# Shaping a nanobody against toxin Doc

How does a binder grip a surface where opposite charges sit side by side? This site on toxin Doc from Streptomyces mixes aspartates and arginines along helices, bordered by largely polar loops, so a charge that suits one target residue may repel its neighbor.

The target sequence is: MDLHIDIRWLLDRQEELLGKDLGVRDYSGLVAAVARHRVNTPQLDMGTPDAYWRAAALLEQLVLLRPLPARNAYFAYGVAVAYIRASGEEIDDSFELWRDLITDIRALRLTVYDIADRMRSWSSNG

The starting nanobody is: QLQLVESGGGLVQPGGSLRLSCEASGFTFSLNSIYWYRQAPGKQRELVAFIYRSGIPYYADSVKGRFTISRDNAKNTVYLQMNSLRPEDTAIYYCAKFSSVGGRYKRYWGKGTPVTVSS

Folding the sequences together gives this model.
Amino acid sequence: MDLHIDIRWLLDRQEELLGKDLGVRDYSGLVAAVARHRVNTPQLDMGTPDAYWRAAALLEQLVLLRPLPARNAYFAYGVAVAYIRASGEEIDDSFELWRDLITDIRALRLTVYDIADRMRSWSSNG
Amino acid sequence: QLQLVESGGGLVQPGGSLRLSCEASGFTFSLNSIYWYRQAPGKQRELVAFIYRSGIPYYADSVKGRFTISRDNAKNTVYLQMNSLRPEDTAIYYCAKFSSVGGRYKRYWGKGTPVTVSS
Repeated sequence: MDLHIDIRWLLDRQEELLGKDLGVRDYSGLVAAVARHRVNTPQLDMGTPDAYWRAAALLEQLVLLRPLPARNAYFAYGVAVAYIRASGEEIDDSFELWRDLITDIRALRLTVYDIADRMRSWSSNG
Repeated sequence: QLQLVESGGGLVQPGGSLRLSCEASGFTFSLNSIYWYRQAPGKQRELVAFIYRSGIPYYADSVKGRFTISRDNAKNTVYLQMNSLRPEDTAIYYCAKFSSVGGRYKRYWGKGTPVTVSS
């Protein structure tokens, strides 16, 4: 399924995950995440991105650009899980898997394609 | 058309070694991660290792330090070097890749190559 979300969808997730007390430090990070996830042909010969690639784009941008004053990793994880499930796909939401993935993202070891592949590796008996 | 063809399986004694190969065709190999899974009788298929398009490996805890995954983009081939083999490594080993079809994630599997570790 080809779900495209917007900034309001992200703000709704932020409120659900973190409550109303935590504002947005930098809206441009939300804009960037929305823009990246909407790309239909990110690479020649790869076809239309699946939910895992689009979730990886959201996750990467939110983790690296840190649009919130705090708890950006928790926010990014919750957004990615919610996106995949809203797209009609399954995903393992085990905290340790996502924490380890985010650590590698912050270390700049993974491209968006690698992030997606890591998430895909969890979905068949993990 | 997309194909993944495993080879190199066989019978080996505990402590021995095997090298599995996965030859790929029908897609842009250098742009794709390639996965090794295995399935023992009566068990679910489980991840063994995968190699990112960049060549960076990722290993399941159960095989870390004993197995090495590598890729040769010129030959469209992924290798799995399996050392210090144990009876618990006995399984059919499958090469896999993931693709988007109509915006949906899909797994593609080879036919598998059997590995038996027995004295």

Every structure and binding outcome here comes from computation rather than experiment. Numbering runs sequentially along each chain, not by an antibody scheme. Residues belong to the binder unless marked as the target's, and the parent is the best design so far.

## L31E/S33G

In CDR1, L31 rests against target M46, and S33 hydrogen-bonds to target D117. Gain, loss or no change from L31E/S33G?

A large predicted loss, so the parent stays. No reliable pose emerges, but glutamate probably suits methionine poorly, and glycine has no hydroxyl to offer aspartate.

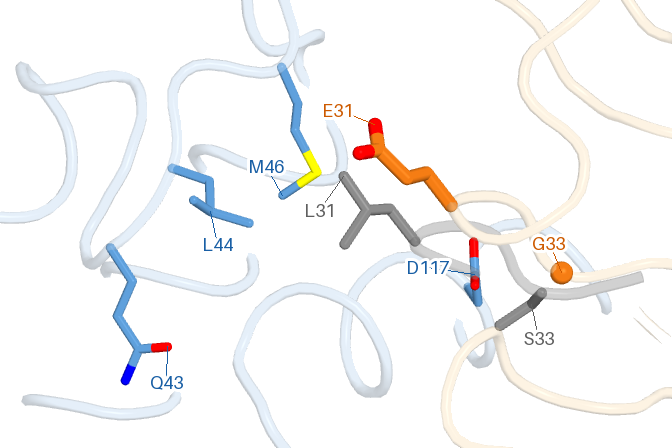
L31E/S33G with target Q43, L44, M46 and D117, showing old side chains in gray, new ones in orange and target residues in blue. Only one of the repeated predictions is pictured each time, with dashes for its possible hydrogen bonds; the discussion ignores those that don't recur across predictions.

## L31Y/Y35D/F50Y

L31 touches target M46, Y35 hydrogen-bonds to target D117, and F50 in CDR2 lies against target R118 and S121. Does L31Y/Y35D/F50Y weaken or strengthen binding?

It sharply weakens predicted binding, leaving no dependable pose. An acid near target D117 may be repelled, though any of the three substitutions could contribute.

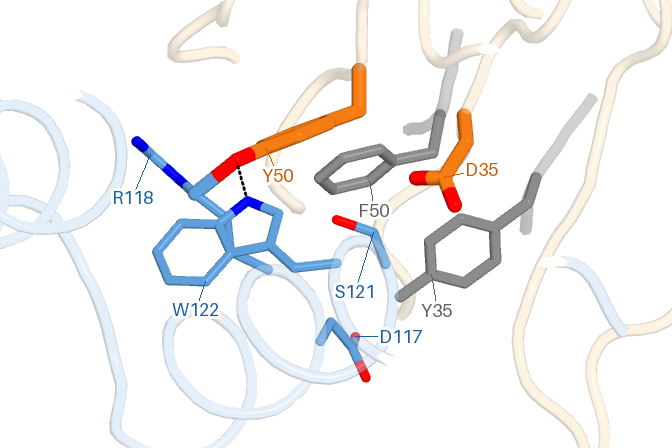
F50Y and Y35D with target D117, R118, S121 and W122.

## Y52H/R107H

Y52 in CDR2 covers target L110 and D114 and hydrogen-bonds to target R118, while R107 in CDR3 bonds to target S123. Would Y52H/R107H leave binding unaffected?

No, predicted binding drops steeply. The placement is uncertain, but histidine may be too short to replace either residue.

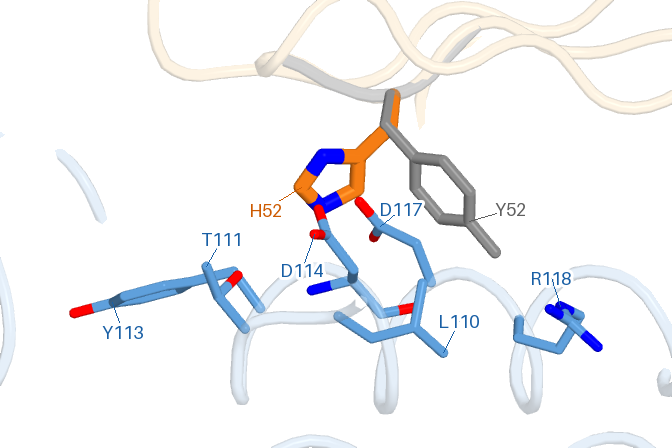
Y52H, overlaid on the parent's pose, with target L110, Y113, D114, D117 and R118.

## N32I/R107I

N32 in CDR1 has no steady target contact, and R107 hydrogen-bonds to target S123. With N32I/R107I, does the binder hold on any differently?

Yes, its modelled hold is far poorer, with no trustworthy pose. Isoleucine's side chain cannot hydrogen-bond at 107, and at 32 it might disturb the loop.

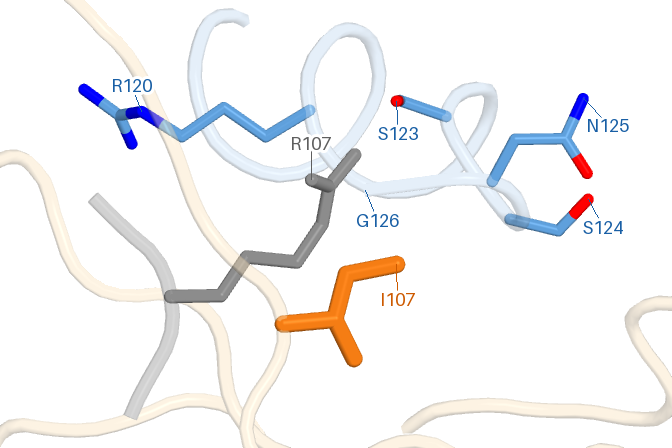
R107I with target R120, S123, S124, N125 and G126.

## F50H/Y52R

The rings of F50 and Y52 both meet target R118. Does F50H/Y52R bring a gain, a loss or no change?

A large computed loss. The new contacts cannot be read reliably, but the pair plausibly sacrifices aromatic packing and puts a positive charge beside the target's arginine.

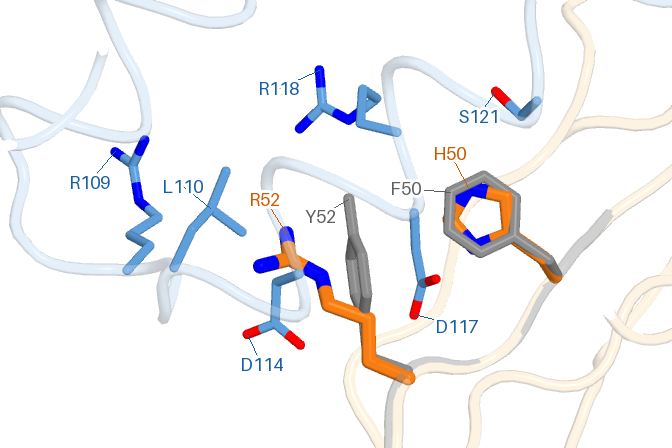
F50H/Y52R, overlaid on the parent's pose, with target L110, D114, D117, R118 and S121.

## L31V/G103E

L31 contacts target M46, while G103 in CDR3 grazes the target from T48 to A51. Does L31V/G103E strengthen or weaken binding?

It greatly weakens predicted binding, and no convincing pose remains. Valine may fall short of the methionine, or glutamate may restrict the loop or be repelled by target D50.

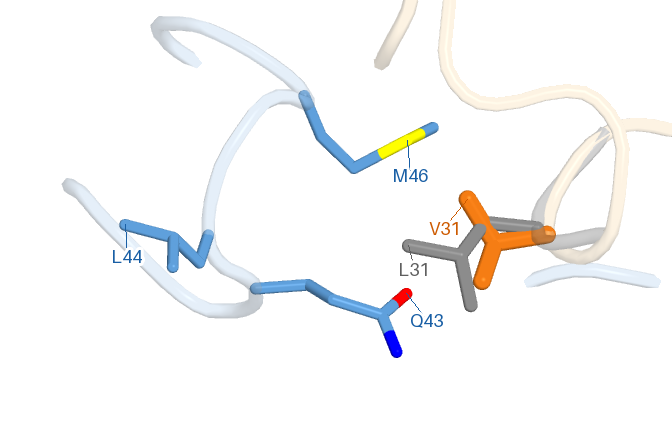
L31V, overlaid on the parent's pose, with target Q43, L44 and M46.

## R53L/F98Y

R53 in CDR2 hydrogen-bonds to target Q43 and leans on target Y113, and F98 in CDR3 meets target R120. Is binding unaffected by R53L/F98Y?

No, it is expected to fall heavily, so the starting design remains the parent. Losing arginine's polar tip is a possible cause, but the pose is too uncertain to tell.

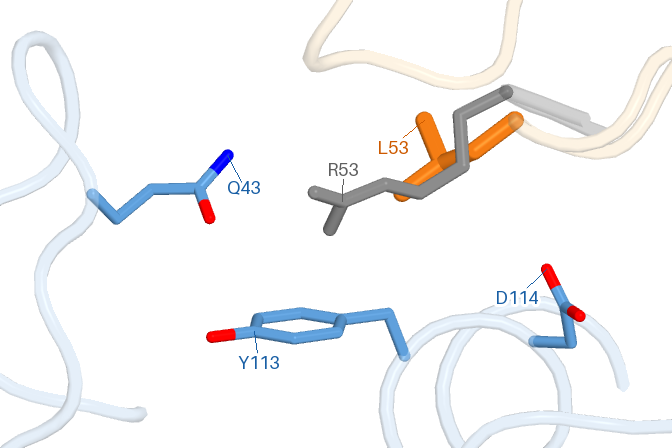
R53L with target Q43, Y113 and D114.

## Y58V/Y105F

Y58 in CDR2 lies against target R118, and Y105 in CDR3 against target D50, Y52 and R120. Does swapping in Y58V/Y105F change the binder's hold?

Not really; the prediction is about the same, and the parent is kept. F105 retains the same partners, suggesting that the hydroxyl is dispensable, while V58 only brushes target R118.

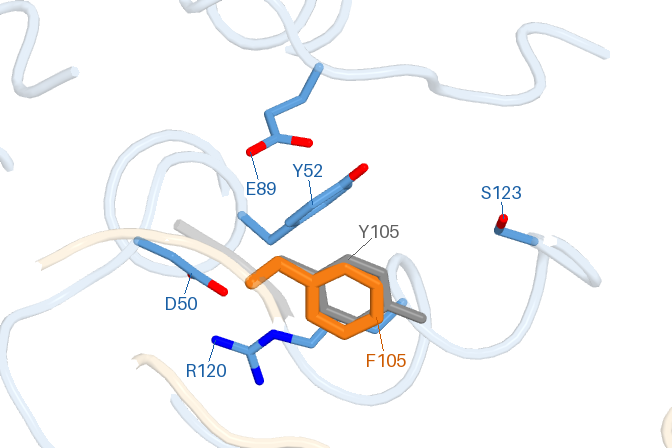
Y105F with target D50, Y52, E89, R120 and S123.

## F98D/R107K

F98 rests on target R120, and R107 bonds to target S123. Gain, loss or no change from F98D/R107K?

A predicted gain, and this variant becomes the parent. D98 forms a salt bridge with target R120 and touches target M46, although it sits near the like charge of target D117. K107 hydrogen-bonds to the backbone of target R120, S123 and N125.

R104 and Y105 gain hydrogen bonds to target G88 and E89, while Y35 and S100 lose bonds to target D117 and T48. Better polar pairing along CDR3 probably outweighs the losses, but neither substitution can be credited alone.

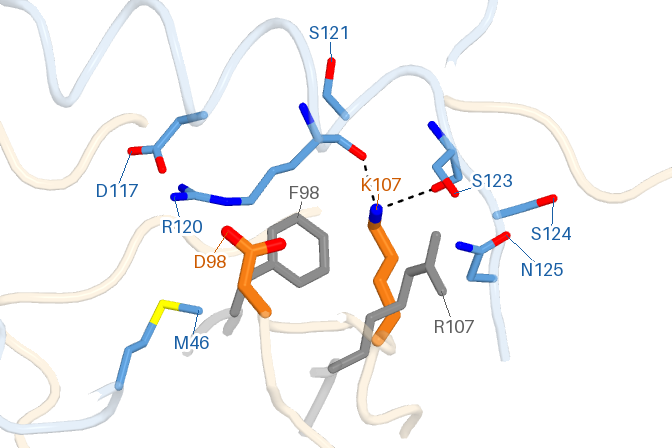
F98D/R107K with target M46, D117, R120, S123 and N125.

## I56L/S99A

I56 in CDR2 only just reaches target R109, and S99 in CDR3 grazes target M46. Does I56L/S99A weaken or strengthen binding?

It strengthens predicted binding, and both substitutions carry forward. L56 lightly touches target R109 and L110, A99 has no steady partner, and K106 loses its packing against target G126. These contacts do not explain the gain.

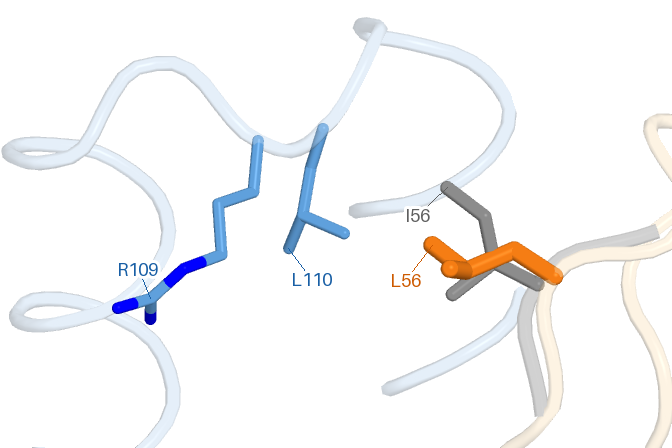
I56L with target R109 and L110.

## Y35T/S100D

In this parent, Y35 lies against target S121, and S100 in CDR3 has no steady contact. Would Y35T/S100D leave binding unaffected?

Yes, predicted binding is essentially unchanged, and the parent stays. T35 still meets target S121, D100 hydrogen-bonds to target T48, and Y52 gains a bond to target D104. D98 loses both its salt bridge and its closeness to target D117, so the changes may cancel.

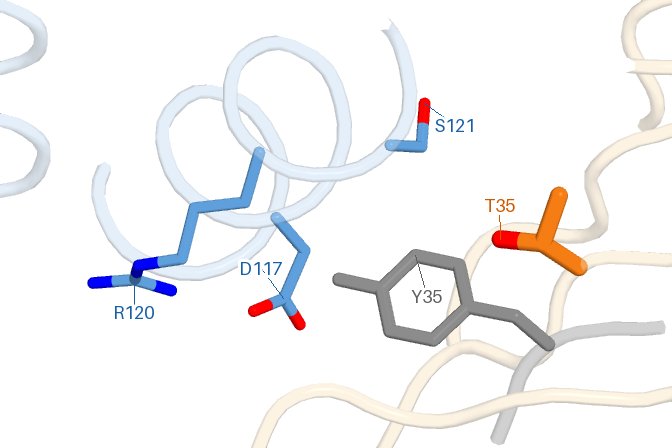
Y35T with target D117, R120 and S121.

## Y35T/K106E

Y35 contacts target S121, while K106 in CDR3 skims target N125 and G126. With Y35T/K106E, does the binder hold on differently?

Yes, it is predicted to lose much of its hold, and the variant is dropped. T35 scarcely reaches target S121, and E106 has no steady partner. The D98 salt bridge and the R104 bond to target G88 both disappear, perhaps with too little to compensate.

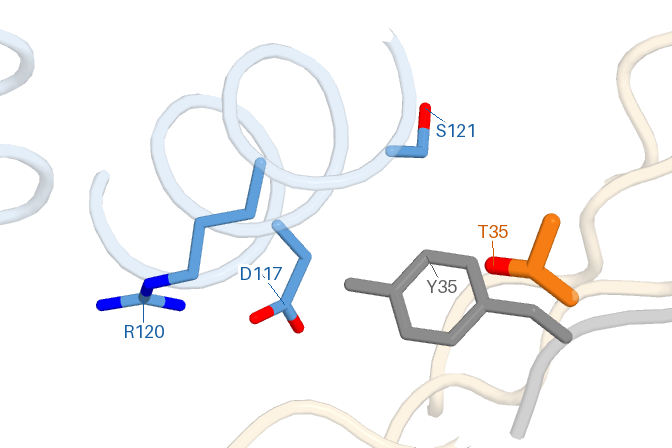
Y35T beside target D117, R120 and S121.

## S100D/K106E

S100 has no lasting contact, and K106 lightly touches the target's last two residues. Is S100D/K106E a gain, a loss or neither?

A predicted loss, so the parent stands. D100 finds no steady partner, and E106 lies against target G126. Y105 trades target Y52 for target D50 and loses its backbone bond to target E89, suggesting that the two added acids unsettle CDR3.

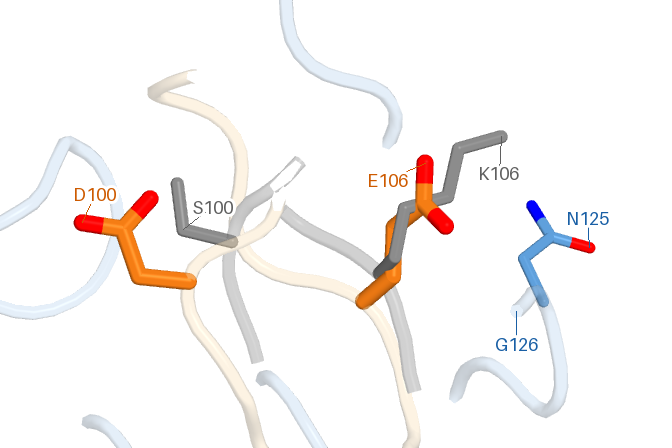
S100D/K106E with target N125 and G126.

## Y35T/Y58H/K106E

Y35 meets target S121, Y58 rests on target R118, and K106 grazes the target's tail. Does Y35T/Y58H/K106E weaken or strengthen binding?

It strengthens modelled binding and becomes the parent. H58 stays against target R118 and adds a hydrogen bond to target D104. The pose shifts: Y52 bonds to target D104 instead of R118, R53 leaves target Y113, and framework residues R45 and L47 reach target S124 and W122, respectively. T35 and E106 make little or no contact.

Because Y35T/K106E alone fares far worse, Y58H accounts for the difference in this background. Its compact polar ring probably lets it pack and hydrogen-bond at once.

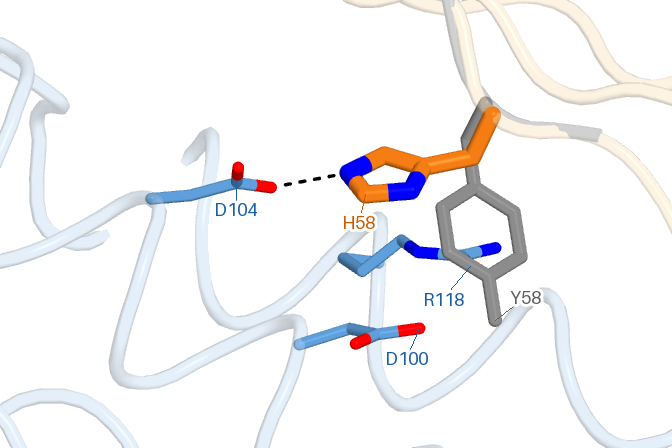
Y58H, with the earlier binder overlaid on the new pose, beside target D100, D104 and R118.

## I34M/H58Y/K107R

I34 in CDR1 has no steady contact, H58 bonds to target D104, and K107 binds the backbone of target R120 and S123 while lying along target S124 to G126. Would I34M/H58Y/K107R leave binding unaffected?

No, predicted binding falls sharply, and the parent is kept. Y58 lacks the bond to target D104. R107 keeps the backbone bonds but packs only against target G126, and M34 has no steady partner. The lost contacts are plausible causes, though an internal effect of M34 cannot be excluded.

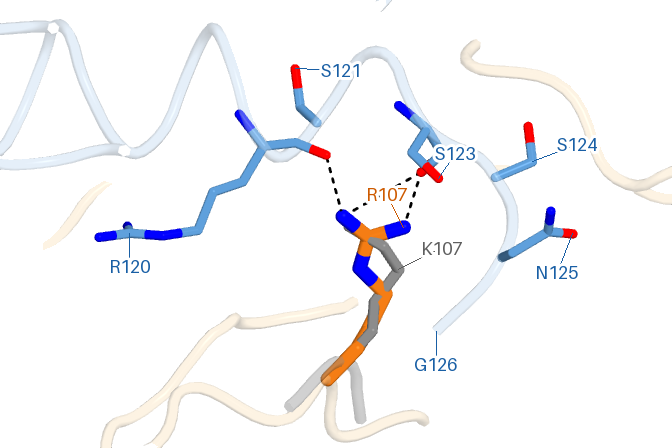
K107R with target R120, S121, S123, S124, N125 and G126.

## What this target wants

The best design carries Y35T/I56L/Y58H/F98D/S99A/K106E/R107K. Its interface is confidently modelled, and it is predicted to bind far better than the start.

Its sequence is: QLQLVESGGGLVQPGGSLRLSCEASGFTFSLNSITWYRQAPGKQRELVAFIYRSGLPHYADSVKGRFTISRDNAKNTVYLQMNSLRPEDTAIYYCAKDASVGGRYEKYWGKGTPVTVSS

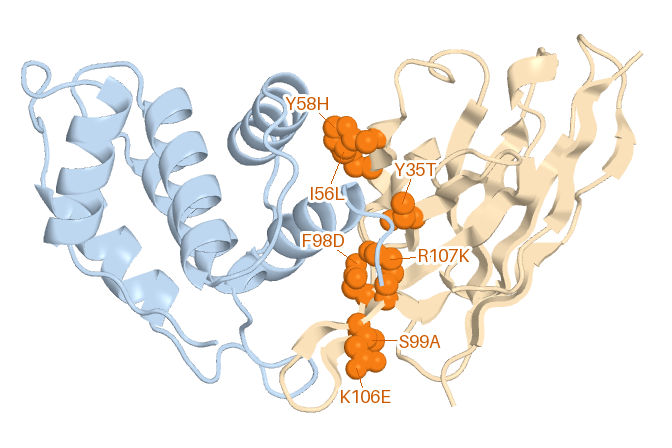
The whole final complex, with the target pale blue, the binder pale orange and side chains that differ from the start as orange spheres.

The predictions favor rings around target R118: F50 for packing, with Y52 and H58 also hydrogen-bonding to target D104. Of these, H58 has the most direct support. The favored design meets the target's acids D117, D114 and E89 with the S33 hydroxyl and the positive charges of R53 and R104, respectively. L31 and L56 supply nonpolar contact with target M46 and L108.

In CDR3, the predictions favor aspartate at 98 together with lysine at 107, engaging target R120 and the tail beyond it, although the D98 salt bridge does not persist in the final model. Either tyrosine or phenylalanine appears to serve at 105. Framework residues Y37, R45, L47 and W109 complete the contact along target S121 to S124.

The predictions disfavor the tested combinations that replace L31, S33, F50, Y52 or R53, put histidine or isoleucine at 107, or add acids at both 100 and 106. These substitutions come in groups, so the warnings apply more firmly to the combinations than to any single position.